The target is endoribonuclease YbeY from a Nitrospinota bacterium.

Target sequence: MLLRKELRMEVLIKNQQKLFALDHKALRQRLDVIRKALRSEDDWFSVVFIRDEEMRELNSRYRGEGETTDVLAFPPADFFPPVSGQKEGKTFLGEVVICVDEVLRQAEAEAVDCGVLADHMLVHGLLHLKGYDHYTELEAARMSEEEKRIAFTLDREWLSRQKRENFE

Starting binder: SKKELKEMEKDKKIIIKKLKKEKKKAKKVIKETKNPNNRKFAENDLDQAEYVLDTVENTDDPSMVAVILSEVEKGAFDVDAELYLQE

In silico complex, binder last:
């Protein structure tokens, strides 16, 4: 059996909004930190950035709710053609969808950096794709513990990242 | 299977052709736009197209190719050069 060449794409970023210009290269670097913290180095996923209108449509279609929200997660079974789990390569975890309007509104309301907030929304969505949930107290505690652990790692990387970008 | 590998190679060709076209559009916007925000958006589009092209050209994972093709067909990588250059 020939060794399969390691896949370079660990995340597919799809930007469907012009409200805020994201640095995709920097985002991929932060997502590498998230993947390591999730113990998902052998996994890949899709991230989509959209506006309120698209998010309302998705939330209505898939959750039966007519309001916008900040993050949705779609497992591989929601894709056409169906993407199975891991077989002979990296596992496709699914897709995380982030509403940039909600990121901006929450960032302003809480006086926090949009990028930090978006990263935390990414972690929340990715944990759902990893099978975490918060329907019971036990589930919520497990998920919250992981969110806090990963957020701590991200916040340290955020500070380090900002220092490097100030020299560029 | 042989059928899966054959279909994957066809899908790769579709993806590569599309992304090379969108890459050219992004490069045109970067060169011509007078709007700094649109230049940054187009730079991100170019970077993403290059990243996905490199992946498609080097992967032998049919599931990854299928997902990328689905996103190409949805227009996820389309560069709207007309919109960028109008503003």
């Amino acid at each position: 059996m020939l060794l399969r060449k390691e896949l370079r794409m660990e995340v597919l970023i799809k930007n469907q909004q012009k409200l805020f210009a994201l640095d995709h290269k920097a985002l991929r670097q932060r997502l590498d930190v998230i993947r390591k913290a999730l113990r998902s180095e052998d996994d890949w996923f899709s991230v989509v950035f959209i506006r309120d209108e698209e998010m309302r449509e998705l939330n209505s279609r898939y959750r039966g709710e007519g309001e916008t929200t900040d993050v949705l997660a779609f497992p591989p079974a929601d894709f056409f053609p169906p993407v199975s789990g891991q077989k002979e390569g990296k596992t496709f975890l699914g897709e995380v969808v982030i509403c940039v309007d909600e990121v901006l509104r929450q960032a302003e309301a809480e006086a926090v950096d949009c990028g930090v907030l978006a990263d935390h929304m990414l972690v929340h969505g990715l944990l759902h794709l990893k099978g975490y949930d918060h329907y019971t107290e036990l589930e919520a505690a497990r998920m919250s513990e992981e969110e806090k652990r990963i957020a701590f790692t991200l916040d340290r990387e955020w500070l380090s990242r900002q220092k490097r970008e100030n020299f560029e | 299977s042989k059928k899966e590998l054959k279909e994957m190679e066809k899908d790769k060709k579709i993806i590569i052709k599309k992304l090379k076209k969108e890459k050219k559009k992004a490069k045109k916007v970067i060169k011509e736009t007078k709007n700094p925000n649109n230049r940054k958006f187009a730079e991100n589009d170019l970077d993403q197209a290059e990243y996905v092209l490199d992946t498609v050209e080097n992967t032998d994972d049919p599931s990854m190719v299928a997902v990328i093709l689905s996103e190409v067909e949805k227009g996820a990588f389309d560069v709207d050069a007309e919109l960028y250059l109008q503003e």

Every structure and every effect on binding described here is a computer prediction, not a measurement.

## Step 1: M64R/E71H

If the binder took on M64R/E71H, would predicted binding suffer? Yes, severely. In the starting design, M64 on helix 3 rests against target L7, M9 and W44, while E71 on the same helix forms a salt bridge with target K14. The variant has no reliable docked position. Putting a charge on a greasy patch and removing a charge pair could each be costly. Both mutations are dropped.

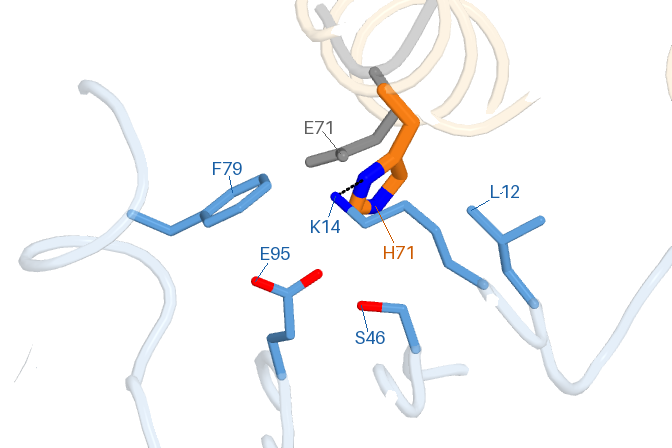
E71H near target L12, K14 and E95, with the old side chain in gray, the new one in orange and target residues in blue. Dashes in these pictures mark polar contacts in a single prediction; a bond that most other predictions lack is treated as absent in the text.

## Step 2: D47N/E71R

What word describes the predicted effect of D47N/E71R on binding? Decline, and a steep one. Binder D47, on helix 2, pairs with target R28. Asparagine removes that negative charge, while arginine at 71 would bring a positive one toward target K14. Again the binder cannot be placed with confidence, perhaps because two salt bridges go at once. The starting design remains the current lead.

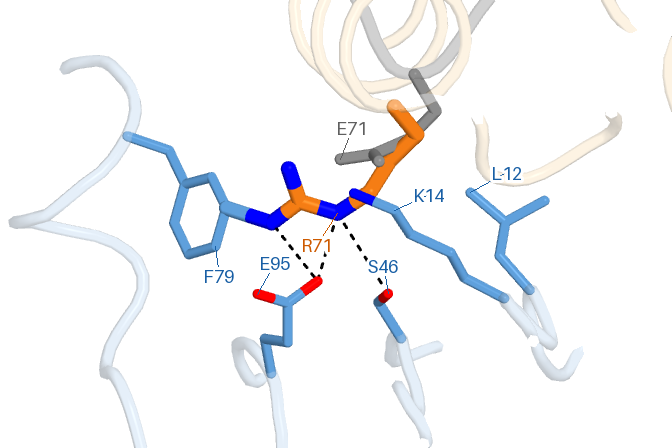
E71R with target L12, K14 and E95.

## Step 3: V52I

Is V52I an upgrade over the current lead? Yes, it is predicted to bind better. On helix 2, valine touches target M9, whereas the longer isoleucine meets L12 on a target strand. Binder F77 also gains contact with target K14, although binder Y51 loses a hydrogen bond to the backbone of target R8. The extra carbon probably improves the hydrophobic fit. V52I is carried forward.

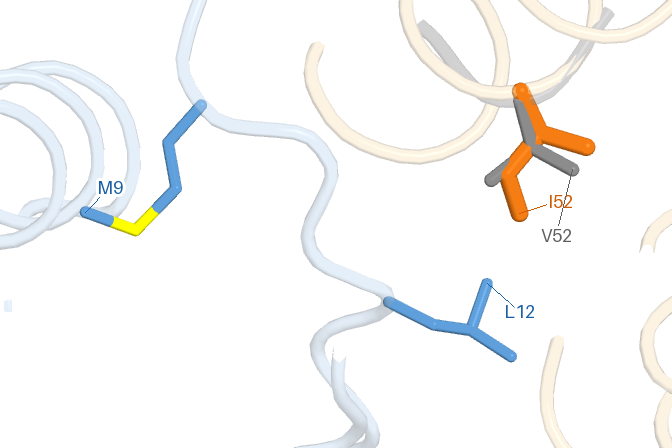
V52I beside target M9 and L12.

## Step 4: D47E/F77D

Would modelled binding suffer with D47E/F77D? Yes, it would. Glutamate at 47 keeps aspartate's contacts with target K25 and R28. In a binder loop, however, F77 lies against target L12 and K14, and aspartate there finds no lasting partner. The binder shifts, and its E71 and A76 stop packing against target K14. Losing the ring is the likelier cause, though it is not tested alone. Neither mutation is kept.

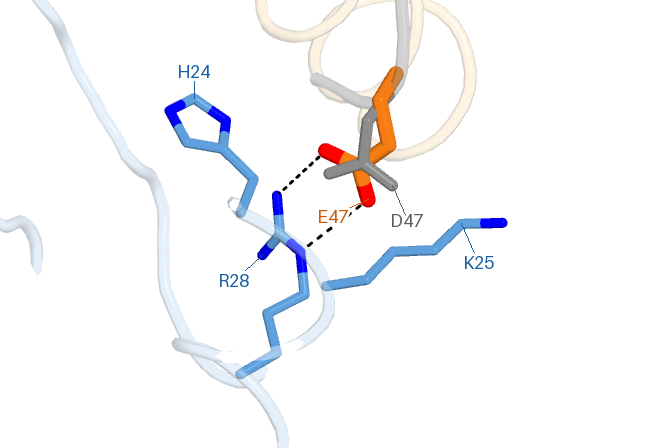
D47E with target H24, K25 and R28.

## Step 5: Q48E/N58F

What is Q48E/N58F expected to bring to binding? Improvement. Both positions lie on helix 2. Glutamate at 48 preserves glutamine's packing and backbone hydrogen bond with target I13, and turns a hydrogen bond with target R28 into a salt bridge. Phenylalanine at 58 reaches target K5, where asparagine had no regular partner. Either could help, and the pair joins the current lead.

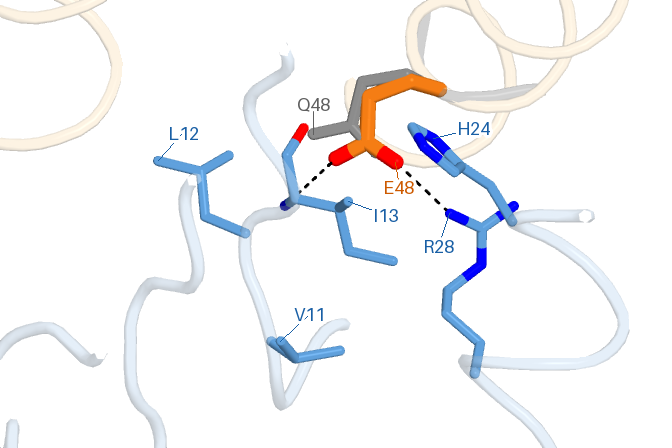
Q48E among target I13, H24 and R28.

## Step 6: N44V/I52Q

Does N44V/I52Q improve on the current lead? No, it is a large predicted downgrade. Binder N44, on helix 2, hydrogen bonds to the backbone of target L22 and H24. Valine still touches H24 but has no polar group to make those bonds. Glutamine at 52 still meets target L12, with a side chain less suited to leucine. The binder moves, its D47 loses the salt bridge to target R28, and the pair is discarded.

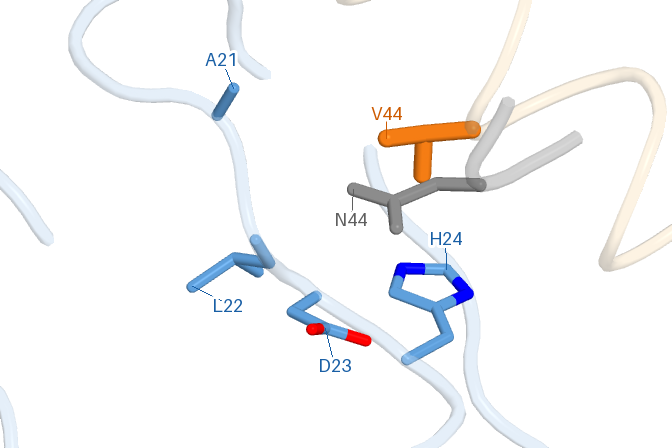
N44V beside target L22 and H24.

## Step 7: I68M/E71D

If I68M/E71D were made on helix 3, would binding suffer? No, it is predicted to hold steady. Isoleucine at 68 only grazes target M9, while methionine settles against both M9 and L12. Aspartate at 71 keeps the salt bridge to target K14 and is no longer close to the like-charged target E95. Binder F77 loses contact with target L12, however, so gains and losses may cancel. The current lead stays.

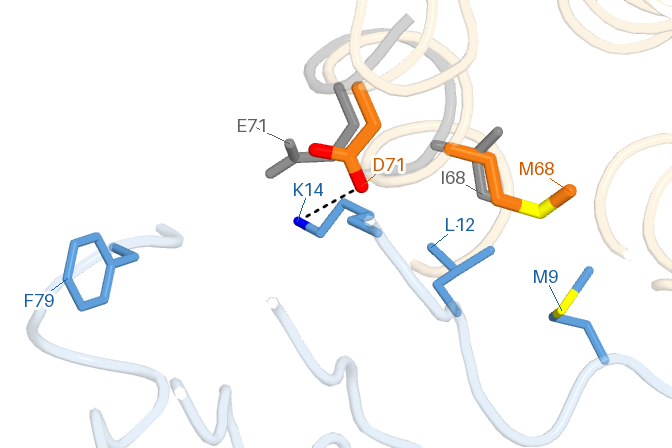
I68M/E71D with target M9, L12 and K14.

## Step 8: F41H/Y84R

Which word sums up the computed effect of F41H/Y84R on binding? Decline, by a wide margin. Binder F41, on helix 2, spreads across a target loop at Q17, K18, F20 and A21. The smaller, more polar histidine retains only K18. On helix 4, Y84 also leans on target K18, whereas arginine makes no stable contact, possibly through charge repulsion. The binder shifts and loses the bridge from its D47 to target R28. Both aromatic residues stay in the current lead.

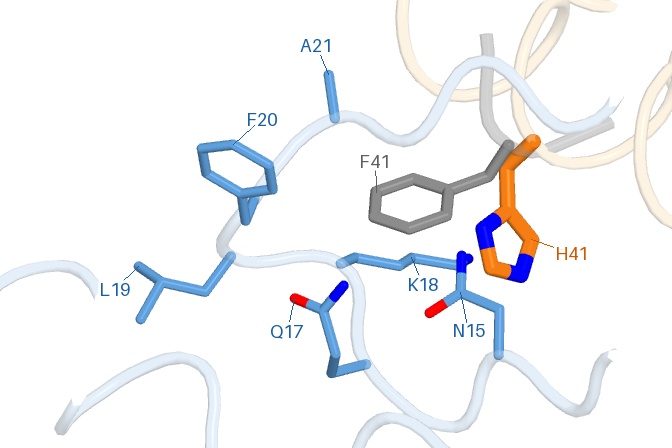
F41H against the target loop containing Q17, K18, F20 and A21.

## Step 9: E32K/I52V

Is E32K/I52V an upgrade in predicted binding? No, it is a downgrade. Position 32, on binder helix 1, has no consistent target contact with either side chain. Valine at 52 gives up target L12 and returns to M9. This mirrors step 3 and supports isoleucine, although the charge reversal at 32 could also contribute. Neither mutation is adopted.

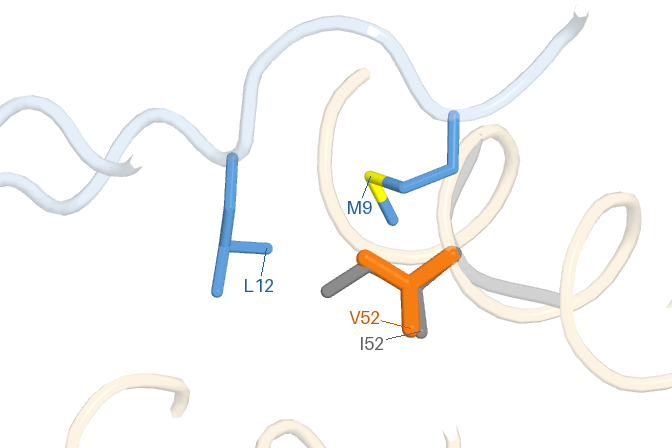
I52V with target M9 and L12.

## Step 10: K40I/F77I

Would K40I/F77I hurt binding in the model? Yes, badly. On helix 2, K40 rests on target A21, while isoleucine merely brushes target L22. Isoleucine at 77 loses the ring's contacts with target L12 and K14, and binder D47 again loses its salt bridge. Together with step 4, this hints that 77 needs phenylalanine's reach or flat shape as well as its hydrophobicity. The current lead is unchanged.

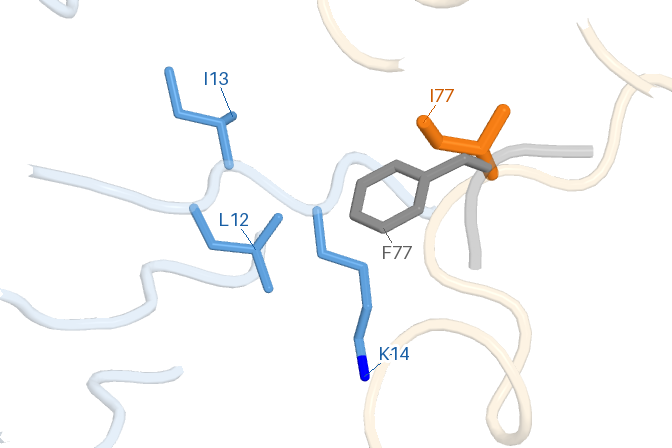
F77I near target L12 and K14.

## Step 11: K40L/I52R

What verdict fits the predicted effect of K40L/I52R on binding? Decline. Leucine at 40 keeps target A21 and adds D23. Arginine at 52 still touches target L12 and hydrogen bonds to the backbone of I13, but it brings positive charge close to target R28. The binder shifts, and its F77 leaves target L12. Repulsion may outweigh the new contacts, and the pair is set aside.

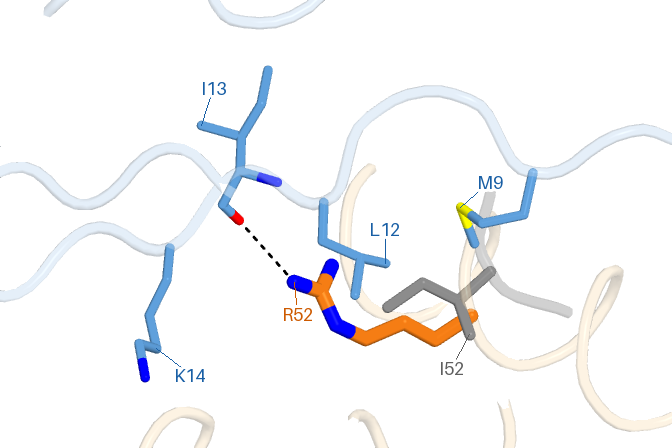
I52R with target L12, I13 and K14.

## Step 12: F41I/E71Y

Is F41I/E71Y an upgrade over the current lead? No, predicted binding falls sharply. Like histidine before it, isoleucine at 41 holds only K18 of the target loop. Tyrosine at 71 packs against target L12, S46 and E95 and hydrogen bonds to the last two, but gives up the salt bridge to K14. Binder D47 loses its bridge too. The new bonds apparently cannot repay these losses, and neither mutation is kept.

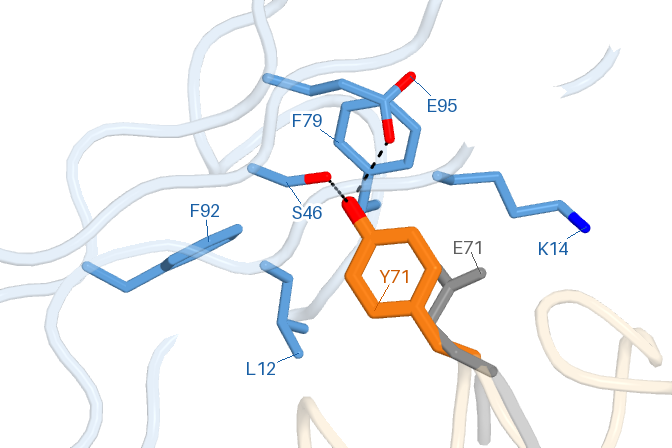
E71Y among target L12, K14, S46 and E95.

## Step 13: N44G/V67I

If N44G/V67I were made, would binding suffer? No, it is actually predicted to improve. Glycine gives up asparagine's side-chain contacts but hydrogen bonds to target H24 through its own backbone. Binder E48 now packs against and hydrogen bonds to that histidine, perhaps helped by the freed space. On helix 3, isoleucine at 67 keeps valine's contact with target W44 and adds F92, a natural partner for a larger hydrophobic group. Binder Y84 also gains a hydrogen bond to target K18. The credit cannot be divided, and both mutations enter the current lead.

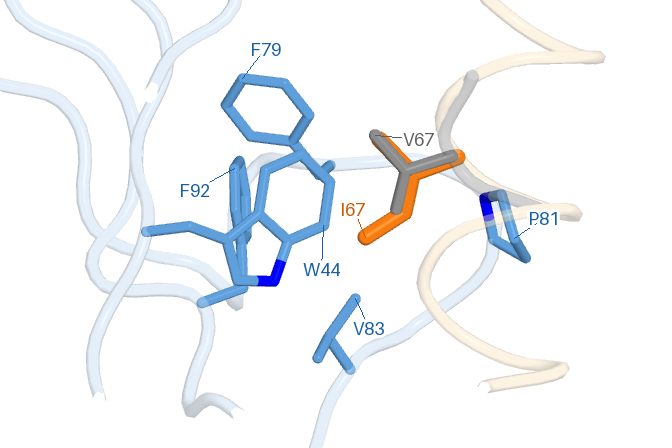
V67I beside target W44 and F92.

## Step 14: F58N

How much, does F58N change predicted binding? Negligibly. In the current lead, binder F58 no longer has a dependable target contact, and asparagine only skims target K5 and R8. This suggests that Q48E supplied the gain in step 5, although the design has changed since then. F58 stays.

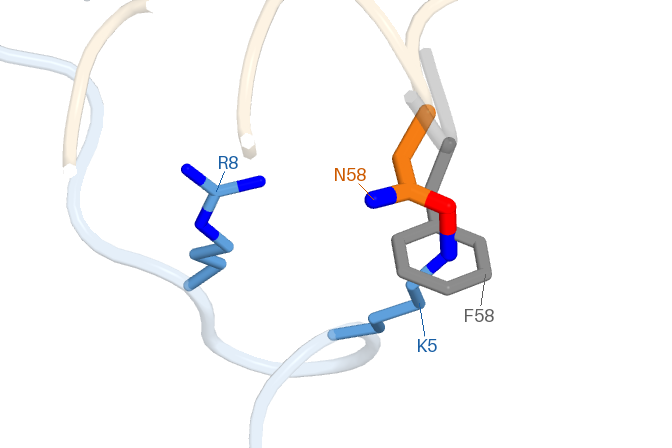
F58N near target K5 and R8.

## Step 15: S63T

Is S63T an upgrade in computed binding? No, it is a sideways move. On helix 3, serine hardly reaches target V83, while threonine, with its extra methyl group, packs against it. Elsewhere, binder Y84 loses its hydrogen bond to target K18. The added packing brings no clear benefit, so S63 stays.

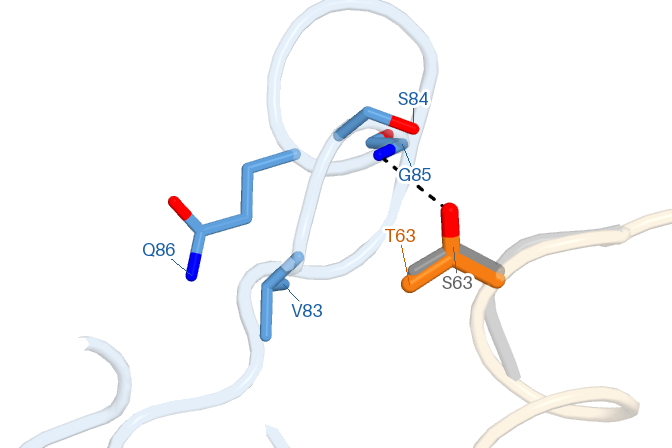
S63T beside target V83.

## What the target asks of a binder

The best design is the one from step 13, carrying N44G/Q48E/V52I/N58F/V67I. It has a confidently modelled interface and is predicted to bind far better than the starting design.

Final binder: SKKELKEMEKDKKIIIKKLKKEKKKAKKVIKETKNPNNRKFAEGDLDEAEYILDTVEFTDDPSMVAIILSEVEKGAFDVDAELYLQE

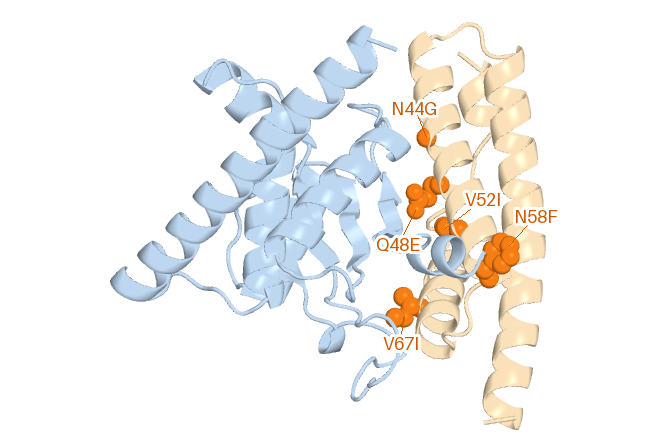
The final complex, with the target in pale blue, the binder in pale orange and side chains that differ from the start as orange spheres.

The predictions favor a hydrophobic center on binder helices 2 and 3, with Y51, I52, T55, M64, I67 and I68 covering target M9, L12, W44 and F92. Isoleucine is the preferred residue among those tried at 52. Around this center, they favor acids facing the target's positive charges: binder E48 against target R28, and glutamate or aspartate at 71 against target K14. Binder G44 goes with a close fit at target H24, while positions 58 and 63 appear to matter little.

They also favor keeping the binder's aromatic rings: F41 on the target loop from K18 to A21, F77 on target K14, and Y84 on target K18. The changes to avoid are replacing those rings, putting polar or positive side chains at 52 or 64, and removing the negative charge at 47 or 71. Because these were all tried in paired mutations, each warning remains an inference.